Let's begin with an antibody Fv, a VH paired with a VL, and its target, an AsnC/Lrp ligand binding domain-containing transcription regulator from Rhodobacterales.

The target sequence: MSTCVFIQIRCKPGTTYKVAEEIALREIHSELYSTSGEYDLLMKLYIPGDEDVGKYINDHLLVIENIERSLTTMTFKVF

The starting design: VH: QVQLVQSGAEVKKPGASVKVSCKAFGYTFTDHYMHWVRQAPGQGLEWVGWINPIIGITNYAQKFQGRVTMTRDTSISTAYMELSRLRSDDTAVYYCARISNESFGLDIWGQGTMVTVSS VL: DIQMTQSPSSVSASVGDRVTIACRASESVGRDLNWYQQRPGKAPQLLIYAASNLESGVPSRFSGSGSGTDFTLTINSLQPEDFATYYCQQKYSKSRTFGGGTKLEIK

Backbone model:
Amino acid sequence: MSTCVFIQIRCKPGTTYKVAEEIALREIHSELYSTSGEYDLLMKLYIPGDEDVGKYINDHLLVIENIERSLTTMTFKVF
Amino acid sequence: QVQLVQSGAEVKKPGASVKVSCKAFGYTFTDHYMHWVRQAPGQGLEWVGWINPIIGITNYAQKFQGRVTMTRDTSISTAYMELSRLRSDDTAVYYCARISNESFGLDIWGQGTMVTVSS
Amino acid sequence: DIQMTQSPSSVSASVGDRVTIACRASESVGRDLNWYQQRPGKAPQLLIYAASNLESGVPSRFSGSGSGTDFTLTINSLQPEDFATYYCQQKYSKSRTFGGGTKLEIK
Repeated sequence: MSTCVFIQIRCKPGTTYKVAEEIALREIHSELYSTSGEYDLLMKLYIPGDEDVGKYINDHLLVIENIERSLTTMTFKVF
Repeated sequence: QVQLVQSGAEVKKPGASVKVSCKAFGYTFTDHYMHWVRQAPGQGLEWVGWINPIIGITNYAQKFQGRVTMTRDTSISTAYMELSRLRSDDTAVYYCARISNESFGLDIWGQGTMVTVSS
Repeated sequence: DIQMTQSPSSVSASVGDRVTIACRASESVGRDLNWYQQRPGKAPQLLIYAASNLESGVPSRFSGSGSGTDFTLTINSLQPEDFATYYCQQKYSKSRTFGGGTKLEIK
């Protein structure tokens, strides 16, 4: 089973749409939104159940240029 | 019921273009990338490309770059693949297939559209 | 592009047999490897994703393993409906390359 996670992404100033395009080209998200506040993007994705979550994020997301910081929120139960 | 329904078979001459449609039913069309895969008679599967239906970004296999255009009309939940300057070796069944947001595998496939290119 | 090589290209087997199909990538694809089944005259169907995870509705006699460059699909206790062509596909790179296929035929 896949694990659903949410990732908030802070981008270097002026690069939010560049980062969003790179995420789209890599086809790694189920949902992706631009947001206001301290972070610039909110991403929902599913990580295969036998994957190391931290390594998966490093290998697929954090290799993208112009990401300054990210915050991963693990989910446990859907209501 | 989730399904993809493709346009009917096409017969074309070399040098012509073909546009195949793929209409989505039973799910939110804009939530899933649409892939196109072809299969020449008696041959294996060959990935052609994908389109992101929200923003229209595309990604094509290098072999098709410059000859293929993928588009969509979100108001009718339909993806399109157009292949130009057709050659006899473009004769194949062309499939559309939806990417799963959980597995990122192609979990729903259209029935295929036979495109025959002959003089 | 990452090239995917399947072996064997065809295999003959009987109902009840155990069959193993190999897929090798020209460079590491991690676990970003899917398997598809295509019965004659039909569209392909997703069988296994992320190297080893069964798609919903796939019988437990199917299993996948491997990471990096070497992957296998195993079918335990072959059934009549399993006679089909099997394809691996990598999704690690932007190009989503398929293997050449392995045709599983009744002996």

Every structure and binding effect here is computed, and none is measured. Numbering runs sequentially along each chain, with binder residues marked VH or VL.

The heavy chain sits over a target helix and the loop that follows it. VH I57 lies against E21, VH W50 against L25, and VH Y33 across A24, E27 and H29. Target E27 takes a hydrogen bond from VH H35 and a salt bridge from VL R96. The light chain also covers an acidic loop, where VL R31, S52 and N53 gather around target D50.

## Round 1: VL D32->Q

The VL D32->Q variant's predicted affinity is lower than that of the starting design. In CDR-L1, the aspartate rests on target H60 and hydrogen-bonds to it, but sits near the like charge of E51. Glutamine would remove that repulsion, yet the variant cannot be placed on the target with confidence, so no contacts explain the loss. We keep aspartate.

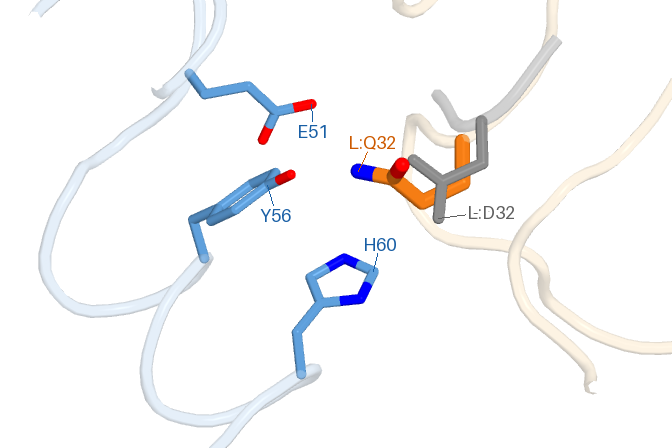
VL D32->Q, with the old side chain gray, the new one orange, and target E51, Y56 and H60 blue. These views use one predicted model apiece and draw its polar contacts as dashes; the discussion ignores those that don't recur across predictions.

## Round 2: VH I57->L

When you put VH I57->L into the binder, predicted affinity rises sharply. This CDR-H2 residue trades contact with target E21 for contact with A24 and L25, further along the helix. Moving the side chain's branch point probably lets it settle onto a more hydrophobic patch. We carry leucine forward.

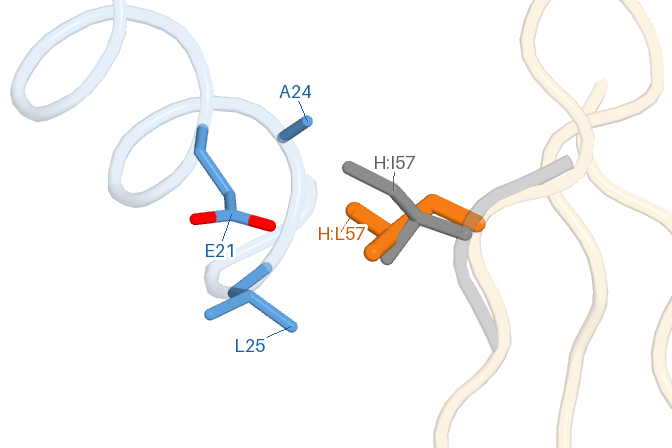
VH I57->L beside target E21, A24 and L25.

## Round 3: VH L57->R

The binder bearing VH L57->R is predicted to stick far worse than the best design so far. Leucine lies against target A24 and L25, whereas arginine yields no reliable binding geometry. A long, charged side chain plausibly suits that nonpolar patch poorly, even with acidic E21 nearby. Leucine stays.

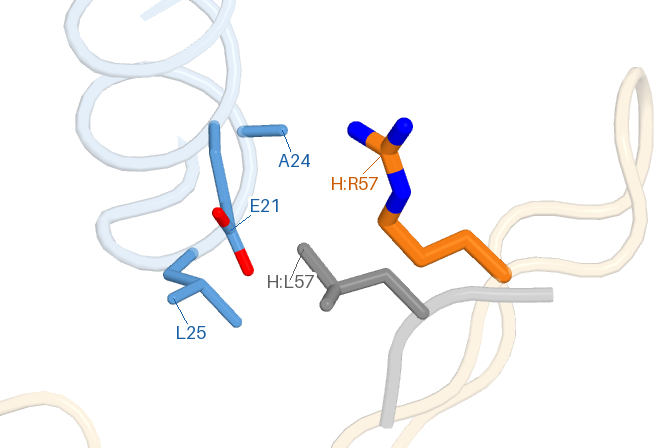
VH L57->R with target E21, A24 and L25.

## Round 4: VH N52->L

VH N52->L appears strongly beneficial to modelled binding. Also in CDR-H2, the asparagine only grazes target A24. Leucine grazes A24 and H29, while VH L57 loses its packing against A24. These contacts hardly explain so large a gain, though a nonpolar side chain may be cheaper to shield from water than an amide. We keep this leucine too.

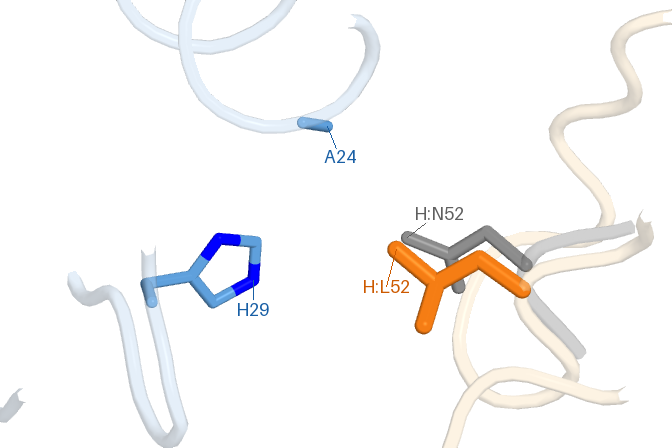
VH N52->L near target A24 and H29.

## Round 5: VH L52->T

The VH L52->T variant's computed affinity is far lower than that of the best design so far. Leucine's light touch on target A24 and H29 disappears, and threonine finds no lasting contact. With asparagine also faring poorly, I infer that this position prefers hydrophobic bulk. We stay with leucine.

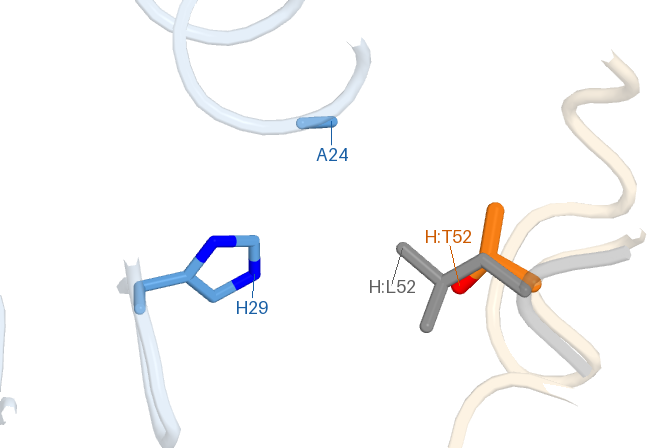
VH L52->T with target A24 and H29.

## Round 6: VH I99->R

Put VH I99->R into the binder, and predicted affinity climbs steeply. In CDR-H3, isoleucine just brushes target E27. Arginine forms a salt bridge with it and hydrogen-bonds to the backbone of E27 and H29. Nearby, VH N101 gains a backbone hydrogen bond to S30, while VH E102 loses its own to S2 and VH F104 comes away from I28.

Arginine's reach and hydrogen-bond donors seem to suit this acidic loop well enough to outweigh those losses. It joins the two leucines.

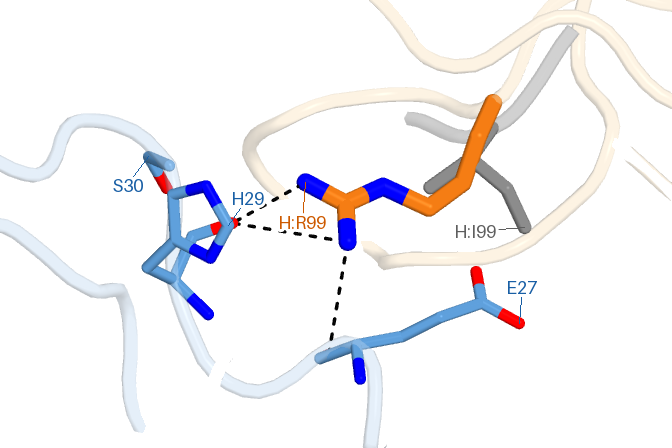
VH I99->R alongside target E27, H29 and S30.

## Round 7: VH E102->R

With VH E102->R, the binder is expected to stick about as well as the best design so far. Both side chains lean on target Y46 from CDR-H3. Arginine adds a hydrogen bond to it, and VH N59 picks up packing against L25. Since reversing the charge changes so little, charge probably matters little here. We retain glutamate.

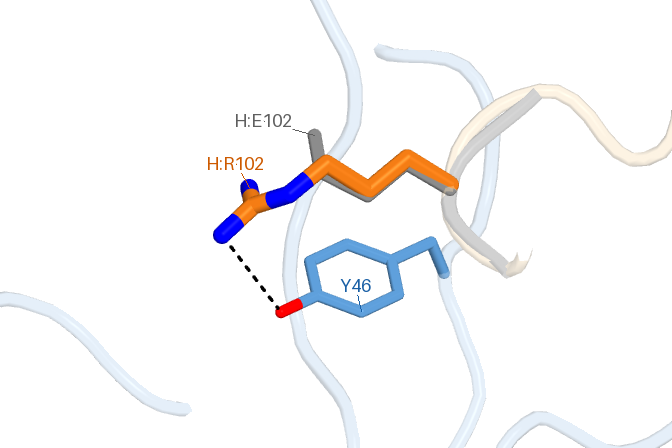
VH E102->R next to target Y46.

## Round 8: VH M34->L

VH M34->L appears inconsequential for predicted binding. Neither residue makes a persistent target contact from this CDR-H1 position. The salt bridge between VH R99 and target E27 does drop out, which suggests that the arginine's value goes beyond charge pairing. Methionine remains.

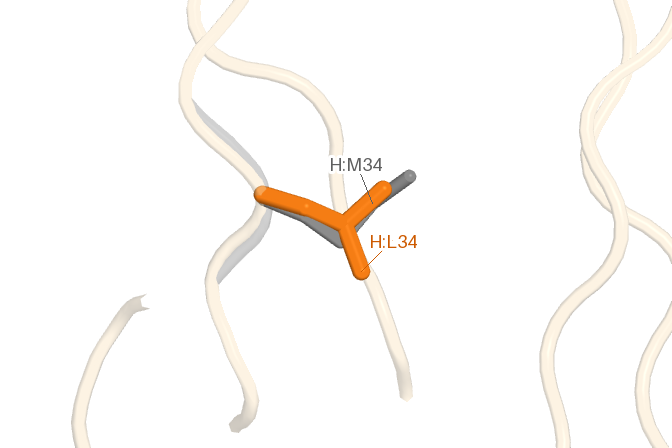
VH M34->L, with no target residue close enough to draw.

## Round 9: VL Y49->I

The VL Y49->I variant's modelled affinity seems much the same as that of the best design so far. This framework tyrosine skims target M1 and S2, and isoleucine has no consistent contact at all. That touch on the target's N-terminus presumably contributes little. We leave tyrosine in place.

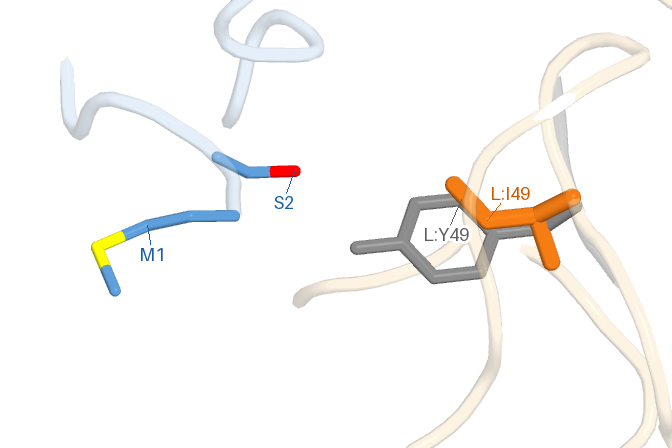
VL Y49->I near target M1 and S2.

## Round 10: VH R99->H

When you introduce VH R99->H, predicted affinity falls a long way. Histidine scarcely reaches target E27, giving up the salt bridge and the hydrogen bonds to the loop's backbone. VH N101 also loses its bond to S30 and VH F104 its packing on H29, although VH E102 regains its bond to S2. Like isoleucine, histidine probably lacks the reach and steady positive charge to engage this loop. Arginine stays.

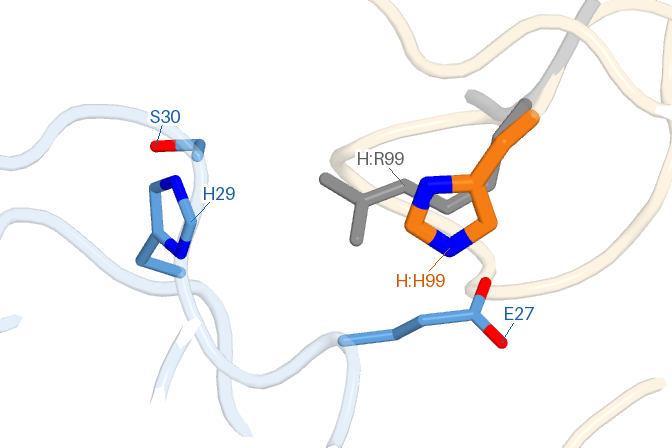
VH R99->H with target E27, H29 and S30.

## Round 11: VH D31->T

The binder carrying VH D31->T is predicted to hold the target about as well as the best design so far. Aspartate and threonine alike make only glancing contact with target S30, so this CDR-H1 position looks peripheral. We keep aspartate.

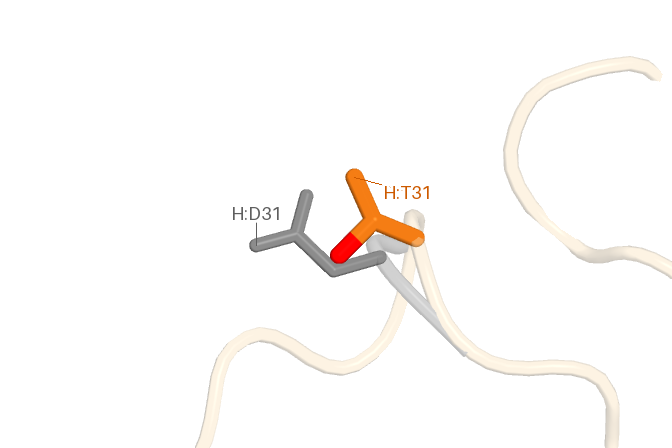
VH D31->T, with no target residue near enough to be shown.

## Round 12: VL S52->F

VL S52->F seems to make little difference to computed binding. In CDR-L2, serine hydrogen-bonds to target D50, and phenylalanine lies against it instead. Either the packing makes up for the bond, or neither matters much. Serine remains.

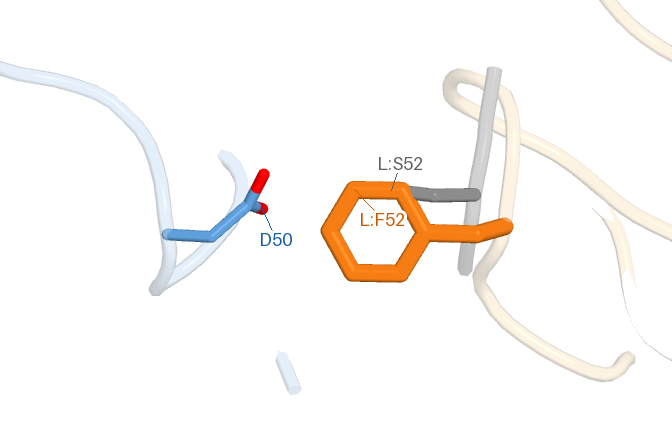
VL S52->F beside target D50.

## Round 13: VL K94->Y

The VL K94->Y variant's predicted affinity is roughly level with that of the best design so far. This CDR-L3 lysine forms a salt bridge with target E22 and rests on L25, but sits near positively charged R26. Tyrosine hydrogen-bonds to E22 and spreads over E22, L25 and R26, while VH R99 loses its salt bridge to E27. Broader packing and relief from repulsion may balance the lost charge pairs. We keep lysine.

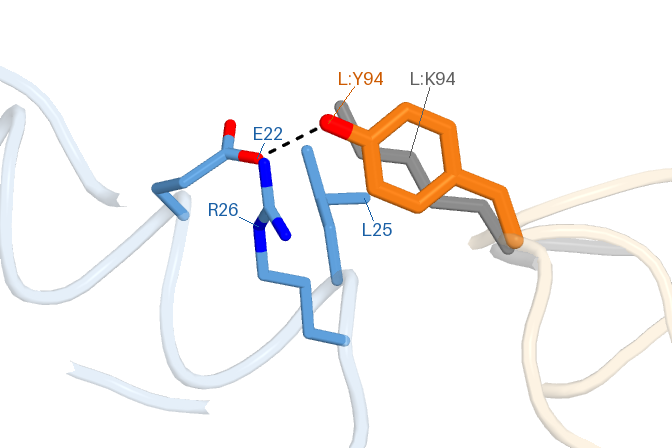
VL K94->Y with target E22, L25 and R26.

## Round 14: VL D32->S

When you put VL D32->S into the binder, predicted affinity holds. Serine gives up aspartate's hydrogen bond and packing with target H60, leaving a faint touch, while VH N59 gains packing against L25. The H60 bond thus looks dispensable, and glutamine's earlier setback may reflect its extra length, though that was in a different background. Aspartate stays.

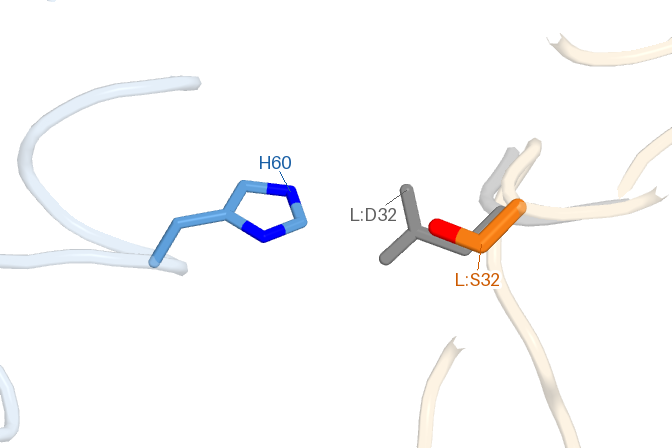
VL D32->S near target H60.

## Round 15: VH N59->F

The binder bearing VH N59->F is expected to stick about as well as the best design so far. From CDR-H2, asparagine only brushes target L25, and the larger ring does no more. Hydrophobic bulk apparently earns nothing at this spot, so we retain asparagine.

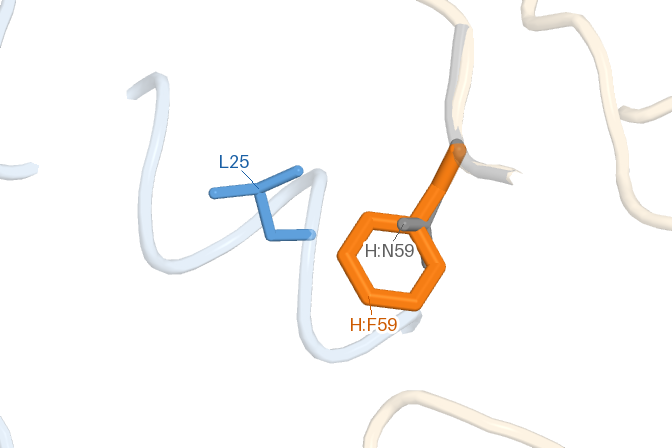
VH N59->F next to target L25.

## Round 16: VH F104->Y

VH F104->Y appears neutral for predicted binding. In CDR-H3, phenylalanine rests on target H29. Tyrosine keeps that contact, adds packing against Y46, and hydrogen-bonds to S30 and the backbone of I28 and Y46. VH N59 also settles against L25. The new bonds may simply repay the cost of taking the hydroxyl out of water. We keep phenylalanine.

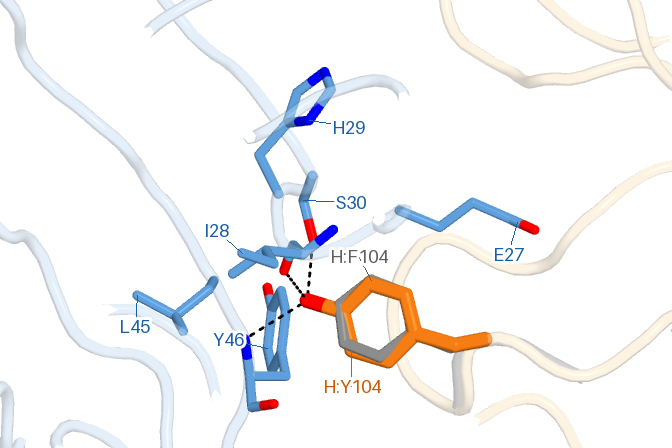
VH F104->Y among target E27, I28, H29, S30, L45 and Y46.

## What this target wants

The best design overall carries VH I57->L, VH N52->L and VH I99->R, and is predicted to bind far better than the start.

Its sequence: VH: QVQLVQSGAEVKKPGASVKVSCKAFGYTFTDHYMHWVRQAPGQGLEWVGWILPIIGLTNYAQKFQGRVTMTRDTSISTAYMELSRLRSDDTAVYYCARRSNESFGLDIWGQGTMVTVSS VL: DIQMTQSPSSVSASVGDRVTIACRASESVGRDLNWYQQRPGKAPQLLIYAASNLESGVPSRFSGSGSGTDFTLTINSLQPEDFATYYCQQKYSKSRTFGGGTKLEIK

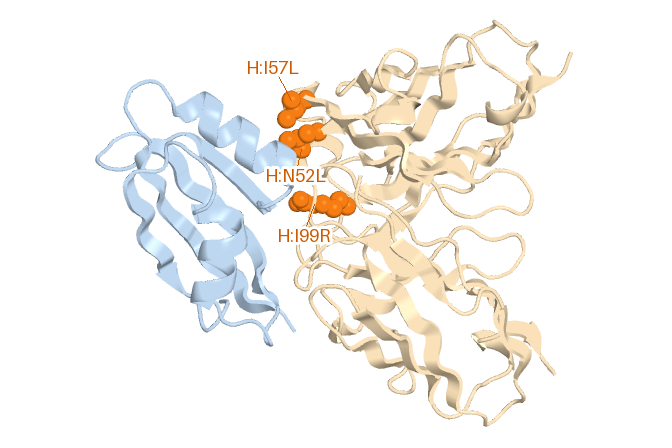
The whole final complex, target pale blue and binder pale orange, with the side chains of VH L52, L57 and R99 as orange spheres.

The predictions favor hydrophobic side chains at the target's helix and a long hydrogen-bond donor at the loop beyond it. In the confidently modelled final interface, VH L57 lies against E21 and L25, and leucine is also the preferred residue at VH 52. VH R99 pairs with E27 and bonds to the backbone of E27 and H29. VH Y33, H35 and W50 and VL R96 surround that same glutamate, while VL R31 pairs with D50 and E51, though no mutation tests these supporting residues.

The predictions argue against arginine or isoleucine at VH 57, small polar residues at VH 52, isoleucine or histidine at VH 99, and glutamine at VL 32. The other substitutions leave expected affinity about level, even when they add contacts. So what the predictions favor first is leucine at VH 52 and 57, with arginine at VH 99 reaching into the target's E27 loop.